Scientist: The target is the Staphylococcus DinG family ATP-dependent helicase YoaA, possibly a single domain: MGMATYAVVDLETTGNQLDFDDIIQIGITFVRNNQIIDTYHSMIRTNLEIPPFIQALTSIEENMLQQAPYFNQVAQEIYDKIKDCIFVAHNVDFDLNFIKKAFKDCNIQYRPKKVIDTLEIFKIAFPTDKSYH

The starting nanobody, numbered sequentially along its chain, is: QVQLVESGGGLVQAGGSLRLSCAASGSIDLILLMGWYRQAPGKERELVAAIILLGEPKYADSVKGRFTISRDNAKNTVYLQMNSLKPEDTAVYYCNFIVLKESDEFVSPRPYWGKGTPVTVSS

Structure prediction before any mutation:
């Protein structure tokens, strides 16, 4: 019987440097028994400039963030939704480390019970992974 | 226990189209990957196309632009639309799901394979 809820997390950031970059978008799909039972999505305001390369990759422009909350304004809501979920992401160390740091900056200690990296599944299923997009 | 049921194979003339389907039944917590592989006689099994959770569809170079993978999550089903078929596409096509199932002690991914559906493209 499948009682576990999986939080499938997808972040966009200003870059890949944990100590210097911010989360600018967070999307979470909650799955139980392979059915979506809830979703969460927010743009996240940052005081950093968004490099043009990142704007092209994410389709996120600075004006789209002007009305968005800062992470600390939504942190407790997000934490309450994911604290008991299995954390799932593509290249999971990236998303997990960014969200852990964002929580830690808000004095929230996020320690997911289990973590799943879908990139590792992809590598197993596709032995010739050179054909990635 | 998960079972995969494939359909849609057969004989088709070059330039024609086929649509393969593969549905999963059984208890599944989360599907991480749905994919299609093929194996021609005397050759190794090769990836054709796959969808991973959170990812864009991926295609082998030999089928890109001609084949389209899609899914219906409500039915736990993956499809492969094969257009502009060539004799070189002749093979047995296998679907593959990688799923998560919670056990008493941990969660682990488990691969499941269909039995295969033959596709023959005649010139």

Colleague: Every structure and binding outcome here is computed, not measured.

Scientist: Would Ile31→Val with Ile52→Gly make the binder better?

Colleague: Probably not; the prediction looks worse. In CDR1, valine keeps the packing and backbone hydrogen bond with target Asn34. In CDR2, glycine has no side chain to replace Ile52 against target Phe122, and binder Asp29 also loses target Tyr6. The lost hydrophobic contact is a plausible cause, but neither edit is isolated.

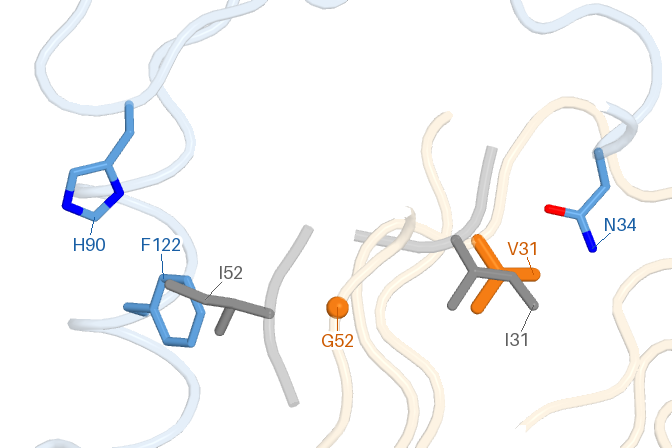
Ile31→Val and Ile52→Gly, with old side chains gray, new ones orange, and target Asn34, His90 and Phe122 blue. In every panel, a dashed line is a polar contact in that particular model; the text counts only contacts that most of the models share.

Scientist: Does binding survive Asp29→Gln with Leu30→Glu intact?

Colleague: No, it is predicted to weaken sharply. In the parent, Asp29 hydrogen-bonds to target Tyr6 and pairs backbones with target Asn34, while Leu30 rests against target Tyr6 and Val31. The mutant cannot be placed reliably, so I can only infer that a charge suits this hydrophobic patch poorly.

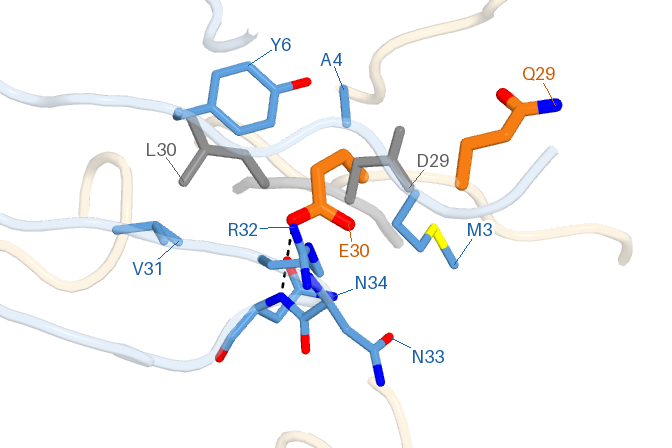
Asp29→Gln and Leu30→Glu, with target Tyr6, Val31 and Asn34.

Scientist: How does the mutant with Ala50→Trp and Leu53→Tyr bind compared with the parent?

Colleague: About as well, in the model. In CDR2, tryptophan meets target Phe126 as alanine does, while position 53 trades target Val8 and Thr118 for Val31. Binder Leu54 and Lys58 lose packing, but Glu102 gains a salt bridge to target Lys114, so gains and losses may cancel.

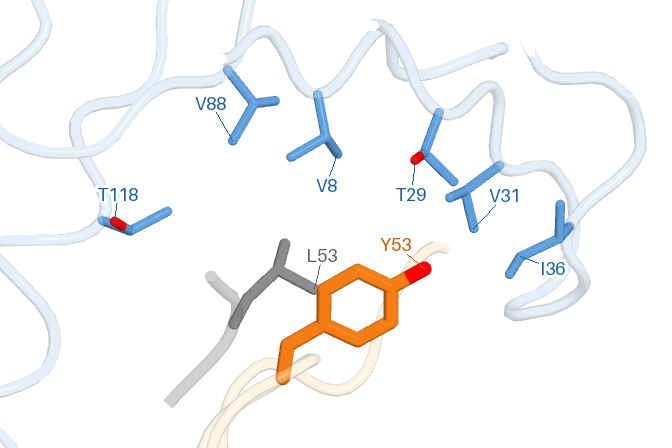
Leu53→Tyr, with target Val8, Val31 and Thr118.

Scientist: Is Tyr59→Phe with Glu102→Trp enhancing, neutral or detrimental?

Colleague: Neutral, by prediction. Tyr59 only grazes target Ser131, and phenylalanine finds no lasting partner. In CDR3, Glu102 brushes target Met3, Ala4 and Tyr6, whereas tryptophan lies against target Ile86. That extra hydrophobic contact brings no net benefit to the pair.

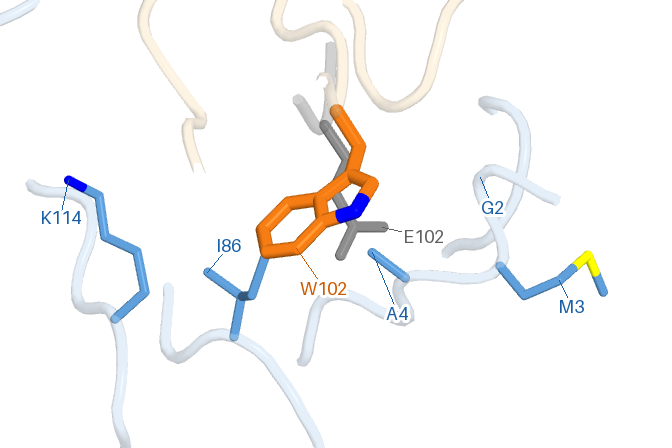
Glu102→Trp, with target Ala4, Ile86 and Lys114.

Scientist: Weaker or stronger with Glu102→Tyr alone?

Colleague: Neither, as modelled. The ring settles against target Gly2 and Ala4, replacing glutamate's glancing contacts. With both aromatic mutants level with the parent, this spot seems to offer little reward for bulk.

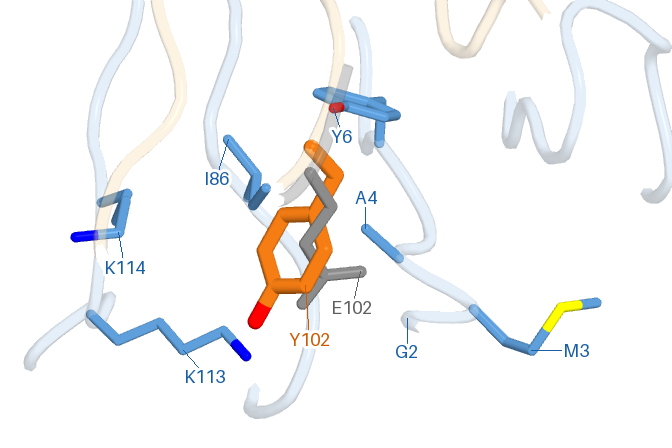
Glu102→Tyr, with target Gly2, Ala4 and Tyr6.

Scientist: Would Pro57→Lys with Ile98→Tyr mature affinity?

Colleague: No, predicted affinity stays flat. Position 57 gives up a faint contact with target His133. Tyrosine keeps Ile98's contacts with target Ile121 and Ala125 and adds Ile124 on the same helix, but binder Asp29 loses its hydrogen bond to target Tyr6.

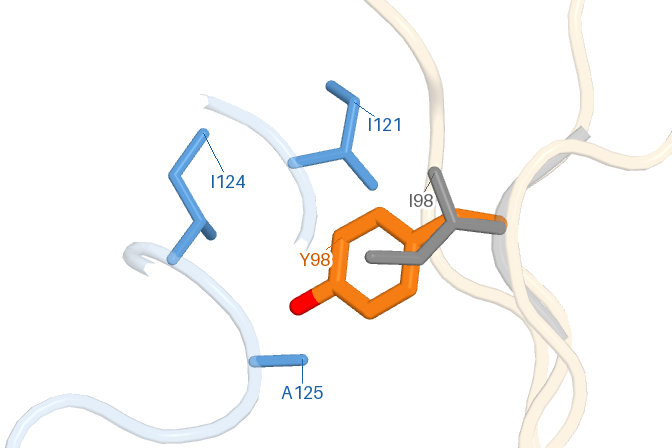
Ile98→Tyr, with target Ile121, Ile124 and Ala125.

Scientist: Would Ile28→Ser make the binder better?

Colleague: Probably not; it looks worse in the model. Ile28 lies against target Asn34 and pairs with its backbone, while serine only skims that loop. The pose shifts, and binder Asp29 loses target Tyr6. Serine has the same backbone groups, so the larger side chain probably helps hold CDR1 where those bonds can form.

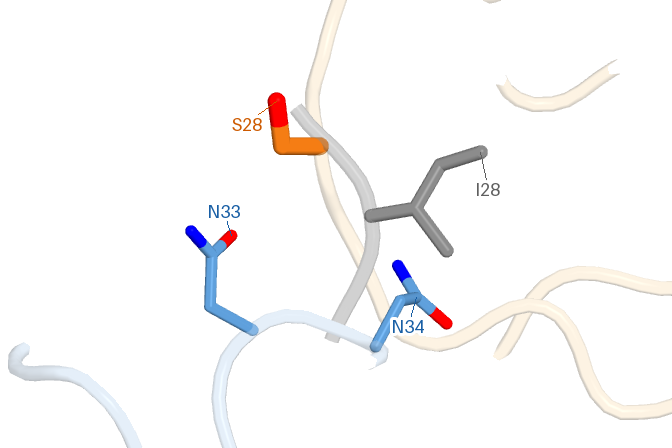
Ile28→Ser, with target Asn33 and Asn34.

Scientist: Does binding survive Glu105→Asp intact?

Colleague: Yes, it is predicted to hold. Glu105 hardly reaches target Lys114, and the shorter aspartate has no stable contact. Binder Glu102 forms a salt bridge with that lysine. There seems little to lose at position 105.

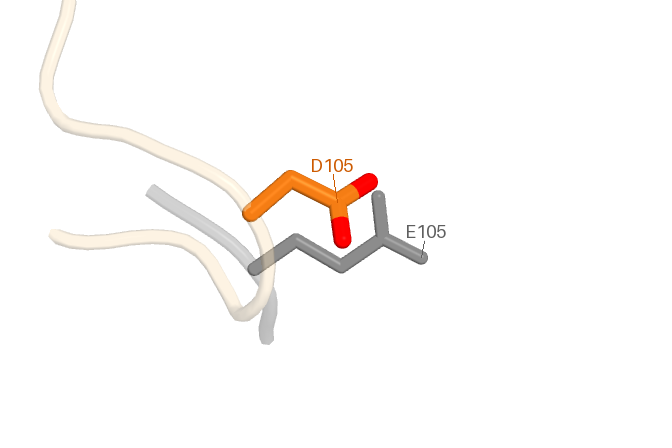
Glu105→Asp, with no target residue close enough to draw.

Scientist: How does Ile28→His with Lys58→Val compare with the parent?

Colleague: It is expected to bind more weakly. The parent's Ile28 holds target Asn34, and its Lys58 lies along target Phe122, Tyr132 and His133. The mutant's pose is too uncertain to read new contacts. Position 28 is a suspect, given the serine result, but the shorter valine could also matter.

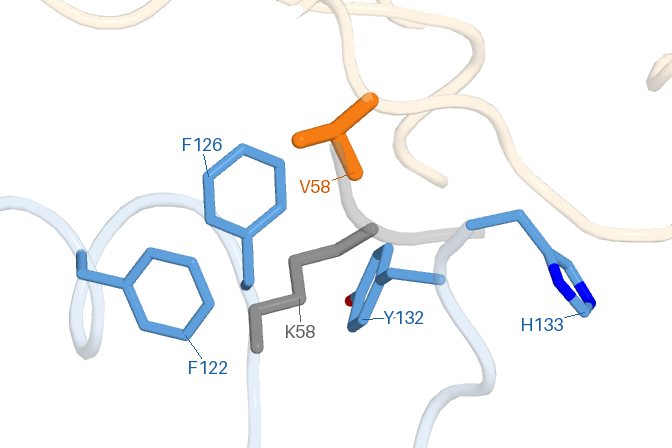
Lys58→Val, with target Phe122, Phe126, Tyr132 and His133.

Scientist: How would you classify Phe106→Ile: enhancing, neutral or detrimental?

Colleague: Neutral, as computed. The ring just brushes target Lys114, and isoleucine makes no persistent contact, so this CDR3 position appears peripheral.

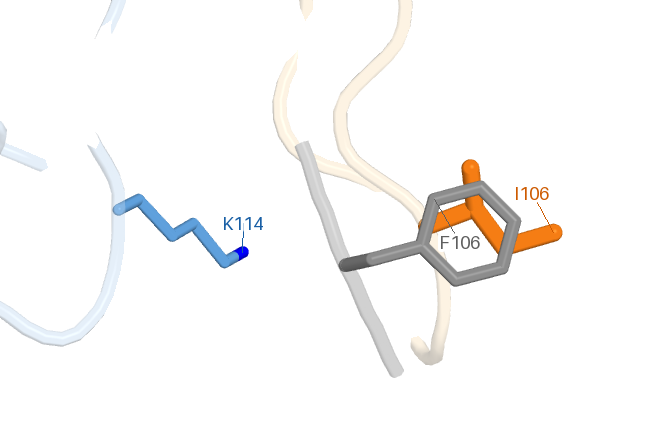
Phe106→Ile, with target Lys114.

Scientist: Weaker or stronger with Leu30→Ala?

Colleague: Much weaker, the model predicts. Leucine spans target Tyr6 and Val31, and with alanine no dependable pose emerges. Alanine is probably too small to cover that patch. Since the Glu30 mutant also fares badly, the position seems to need both size and hydrophobicity.

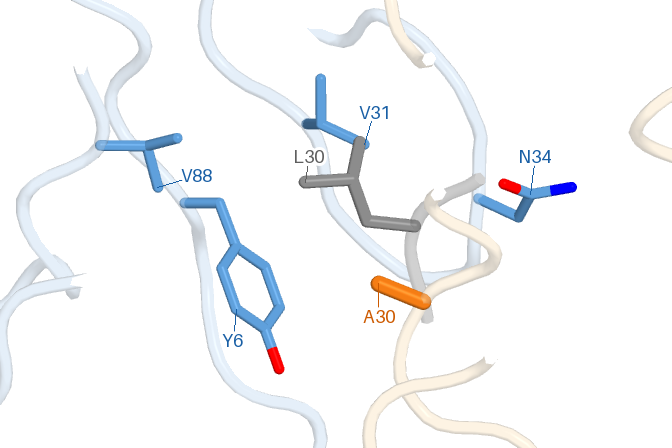
Leu30→Ala, with target Tyr6, Val31, Asn34 and Val88.

Scientist: Would Leu32→Phe with Tyr59→Asn count as affinity maturation?

Colleague: No, computed affinity is about the same. Phenylalanine keeps target Ile121 and exchanges Ile116 for Thr118 and Phe122, while asparagine loses the slight touch on target Ser131. Binder Leu53 comes off target Thr118, suggesting that packing is mostly redistributed. The starting design is still the parent.

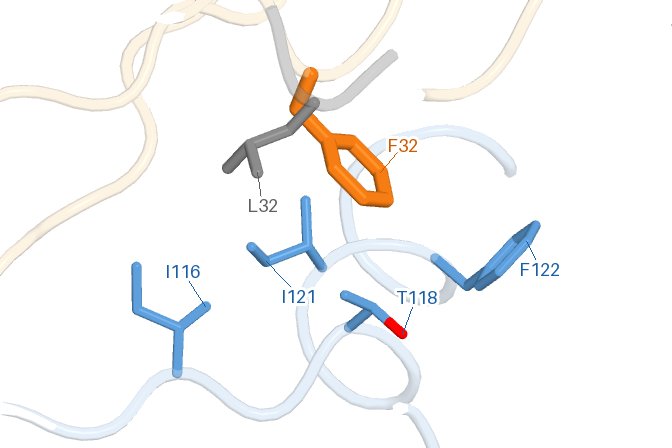
Leu32→Phe, with target Ile116, Thr118, Ile121 and Phe122.

Scientist: Would Ile98→Tyr with Leu100→Val make the binder better?

Colleague: Probably, yes; predicted binding improves, and this becomes the parent. Position 98 keeps target Ile121 and trades Ala125 for Ile124, while valine retains leucine's contacts with target Tyr6 and Ile116. A smaller neighbour may help the ring fit against the helix. However, Tyr98 paired with Lys57 is neutral and Val100 is untested alone, so the credit goes to the pair.

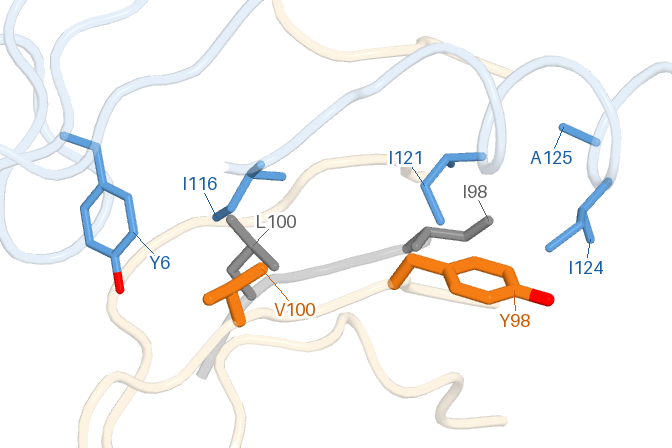
Ile98→Tyr and Leu100→Val, with target Tyr6, Ile116, Ile121 and Ile124.

Scientist: Does binding survive Ile52→Phe with Glu105→Gly?

Colleague: Yes, it is modelled as about unchanged, so the parent stays. Phenylalanine covers target Phe122 and Phe126, as isoleucine does in this parent, suggesting either hydrophobe will serve. Gly105 grazes target Lys114, where glutamate has no lasting contact.

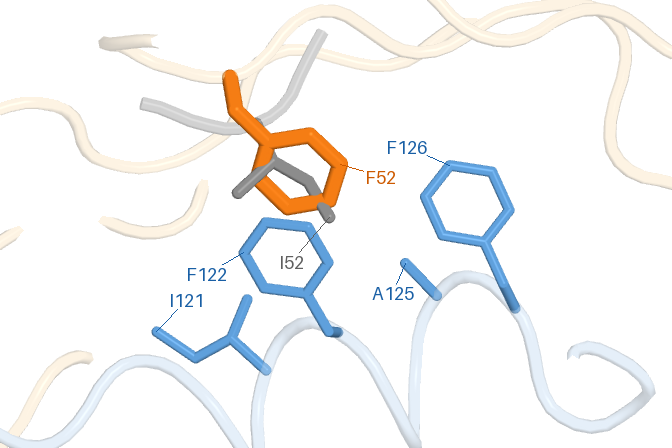
Ile52→Phe, with target Phe122 and Phe126.

Scientist: How does the mutant with Met34→Gln and Glu105→Gly compare with the parent?

Colleague: It is predicted to bind more tightly, and both edits carry forward. Binder position 34 has no steady hold on the target before or after, and Gly105 gains only a light touch on target Lys114. Elsewhere, binder Ile28 gains packing with target Asn34, and binder Leu30 with target Val88. The edited residues' contacts don't explain the gain, which may be indirect.

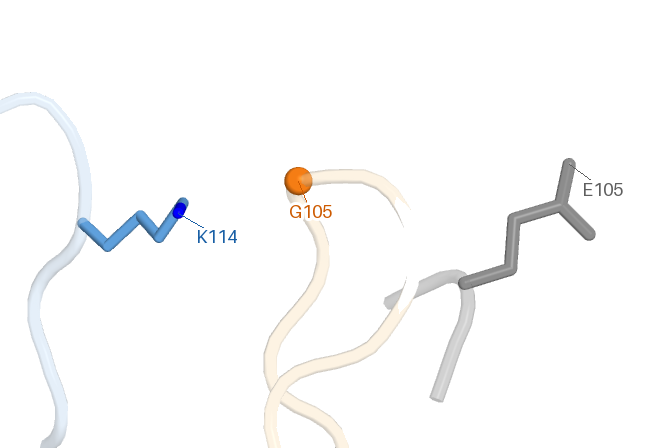
Glu105→Gly, with target Lys114 and the old binder laid onto the new pose.

Scientist: Is Pro57→Lys alone enhancing, neutral or detrimental?

Colleague: Enhancing, by prediction, and it joins the parent. Proline has no stable contact, and lysine only skims target Phe126, but neighbouring binder Glu56 now rests against that ring. Some CDR1 packing is lost. Removing proline's backbone constraint may let CDR2 settle differently. This edit is neutral alongside Tyr98 in the starting design, so its benefit seems to depend on context.

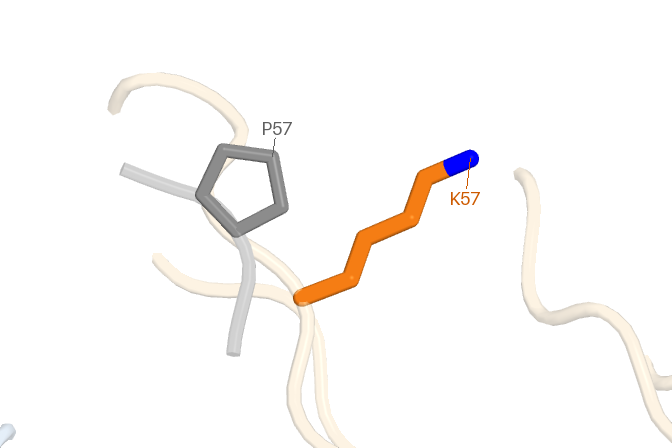
Pro57→Lys, with no target residue close enough to draw.

Scientist: Weaker or stronger with Tyr98→Arg and Pro109→Arg?

Colleague: Far weaker, as computed. Arg98 still reaches target Ile121 and Ile124, but position 109 exchanges packing against target Ile121 for a hydrogen bond to the backbone of target Asp117. Drawing two charges out of water beside a hydrophobic helix probably costs more than that bond returns, though the edits aren't separated.

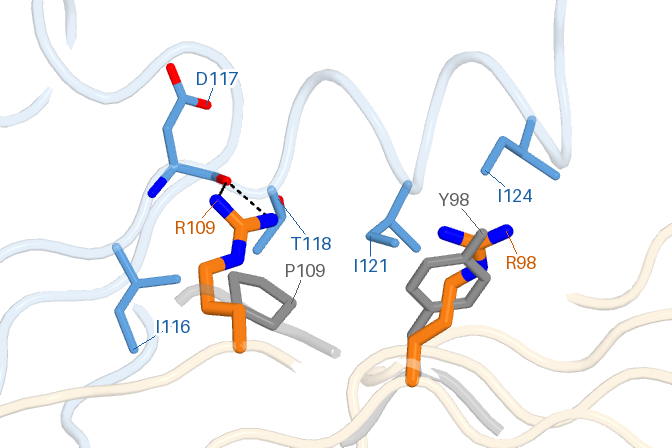
Tyr98→Arg and Pro109→Arg, with target Asp117, Ile121 and Ile124.

Scientist: Would Glu56→Phe mature affinity?

Colleague: No, it greatly erodes predicted affinity. Glutamate lies against target Phe126, whereas phenylalanine finds no steady partner. Binder Ile52 also loses that ring, which meets binder Leu47 and Ala50 instead. The edit seems to disturb how CDR2 sits, however attractive two aromatics may look as partners.

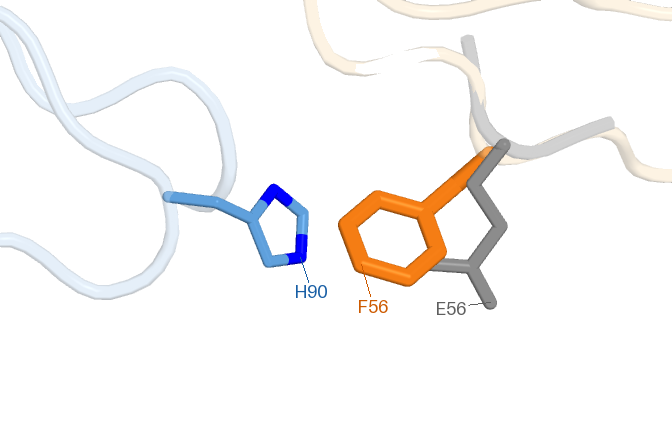
Glu56→Phe, with target His90 and the old binder laid onto the new pose.

Scientist: Which design is best overall?

Colleague: The one carrying Met34→Gln, Pro57→Lys, Ile98→Tyr, Leu100→Val and Glu105→Gly. It is predicted to bind far better than the start, with a confidently modelled interface: QVQLVESGGGLVQAGGSLRLSCAASGSIDLILLQGWYRQAPGKERELVAAIILLGEKKYADSVKGRFTISRDNAKNTVYLQMNSLKPEDTAVYYCNFYVVKESDGFVSPRPYWGKGTPVTVSS

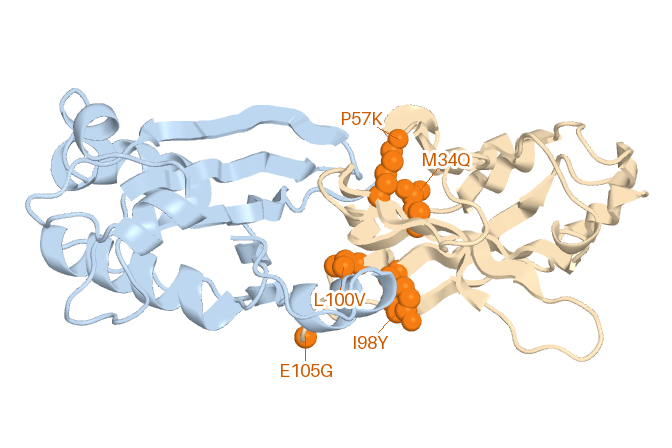
The final complex, with the target pale blue, the binder pale orange and side chains that differ from the start as orange spheres.

Scientist: What does this target want from a binder?

Colleague: The predictions favor hydrophobic packing bordered by hydrogen bonds. In CDR1, that means a large nonpolar Leu30 against target Tyr6 and Val31, with Asp29 bonding to target Tyr6 and the backbones of Asp29 and Ile31 bonding to target Asn34. Binder Ile28 is worth keeping, although it is not a steady contact in the final complex.

In CDR2, they favor a hydrophobe at 52 against target Phe122 and Phe126. Binder Glu56 and Lys58 also meet target Phe126, with Lys57 between them, and the leucines at 53 and 54 cover target Val8.

In CDR3, they favor Tyr98 on target Ile121 and Ile124 together with a compact Val100 on target Tyr6 and Ile116, while Pro109 stays against target Ile121. Binder Glu102 ends up in a salt bridge with target Lys114, though it is replaceable in the starting design. Binder Gln34 and Gly105 help as a pair despite little direct contact.

The predictions argue against shrinking binder positions 28 or 30, or putting phenylalanine at 56. Less directly, the paired edits warn against glycine at 52 and charges at 30, 98 or 109, where the target offers hydrophobic surface.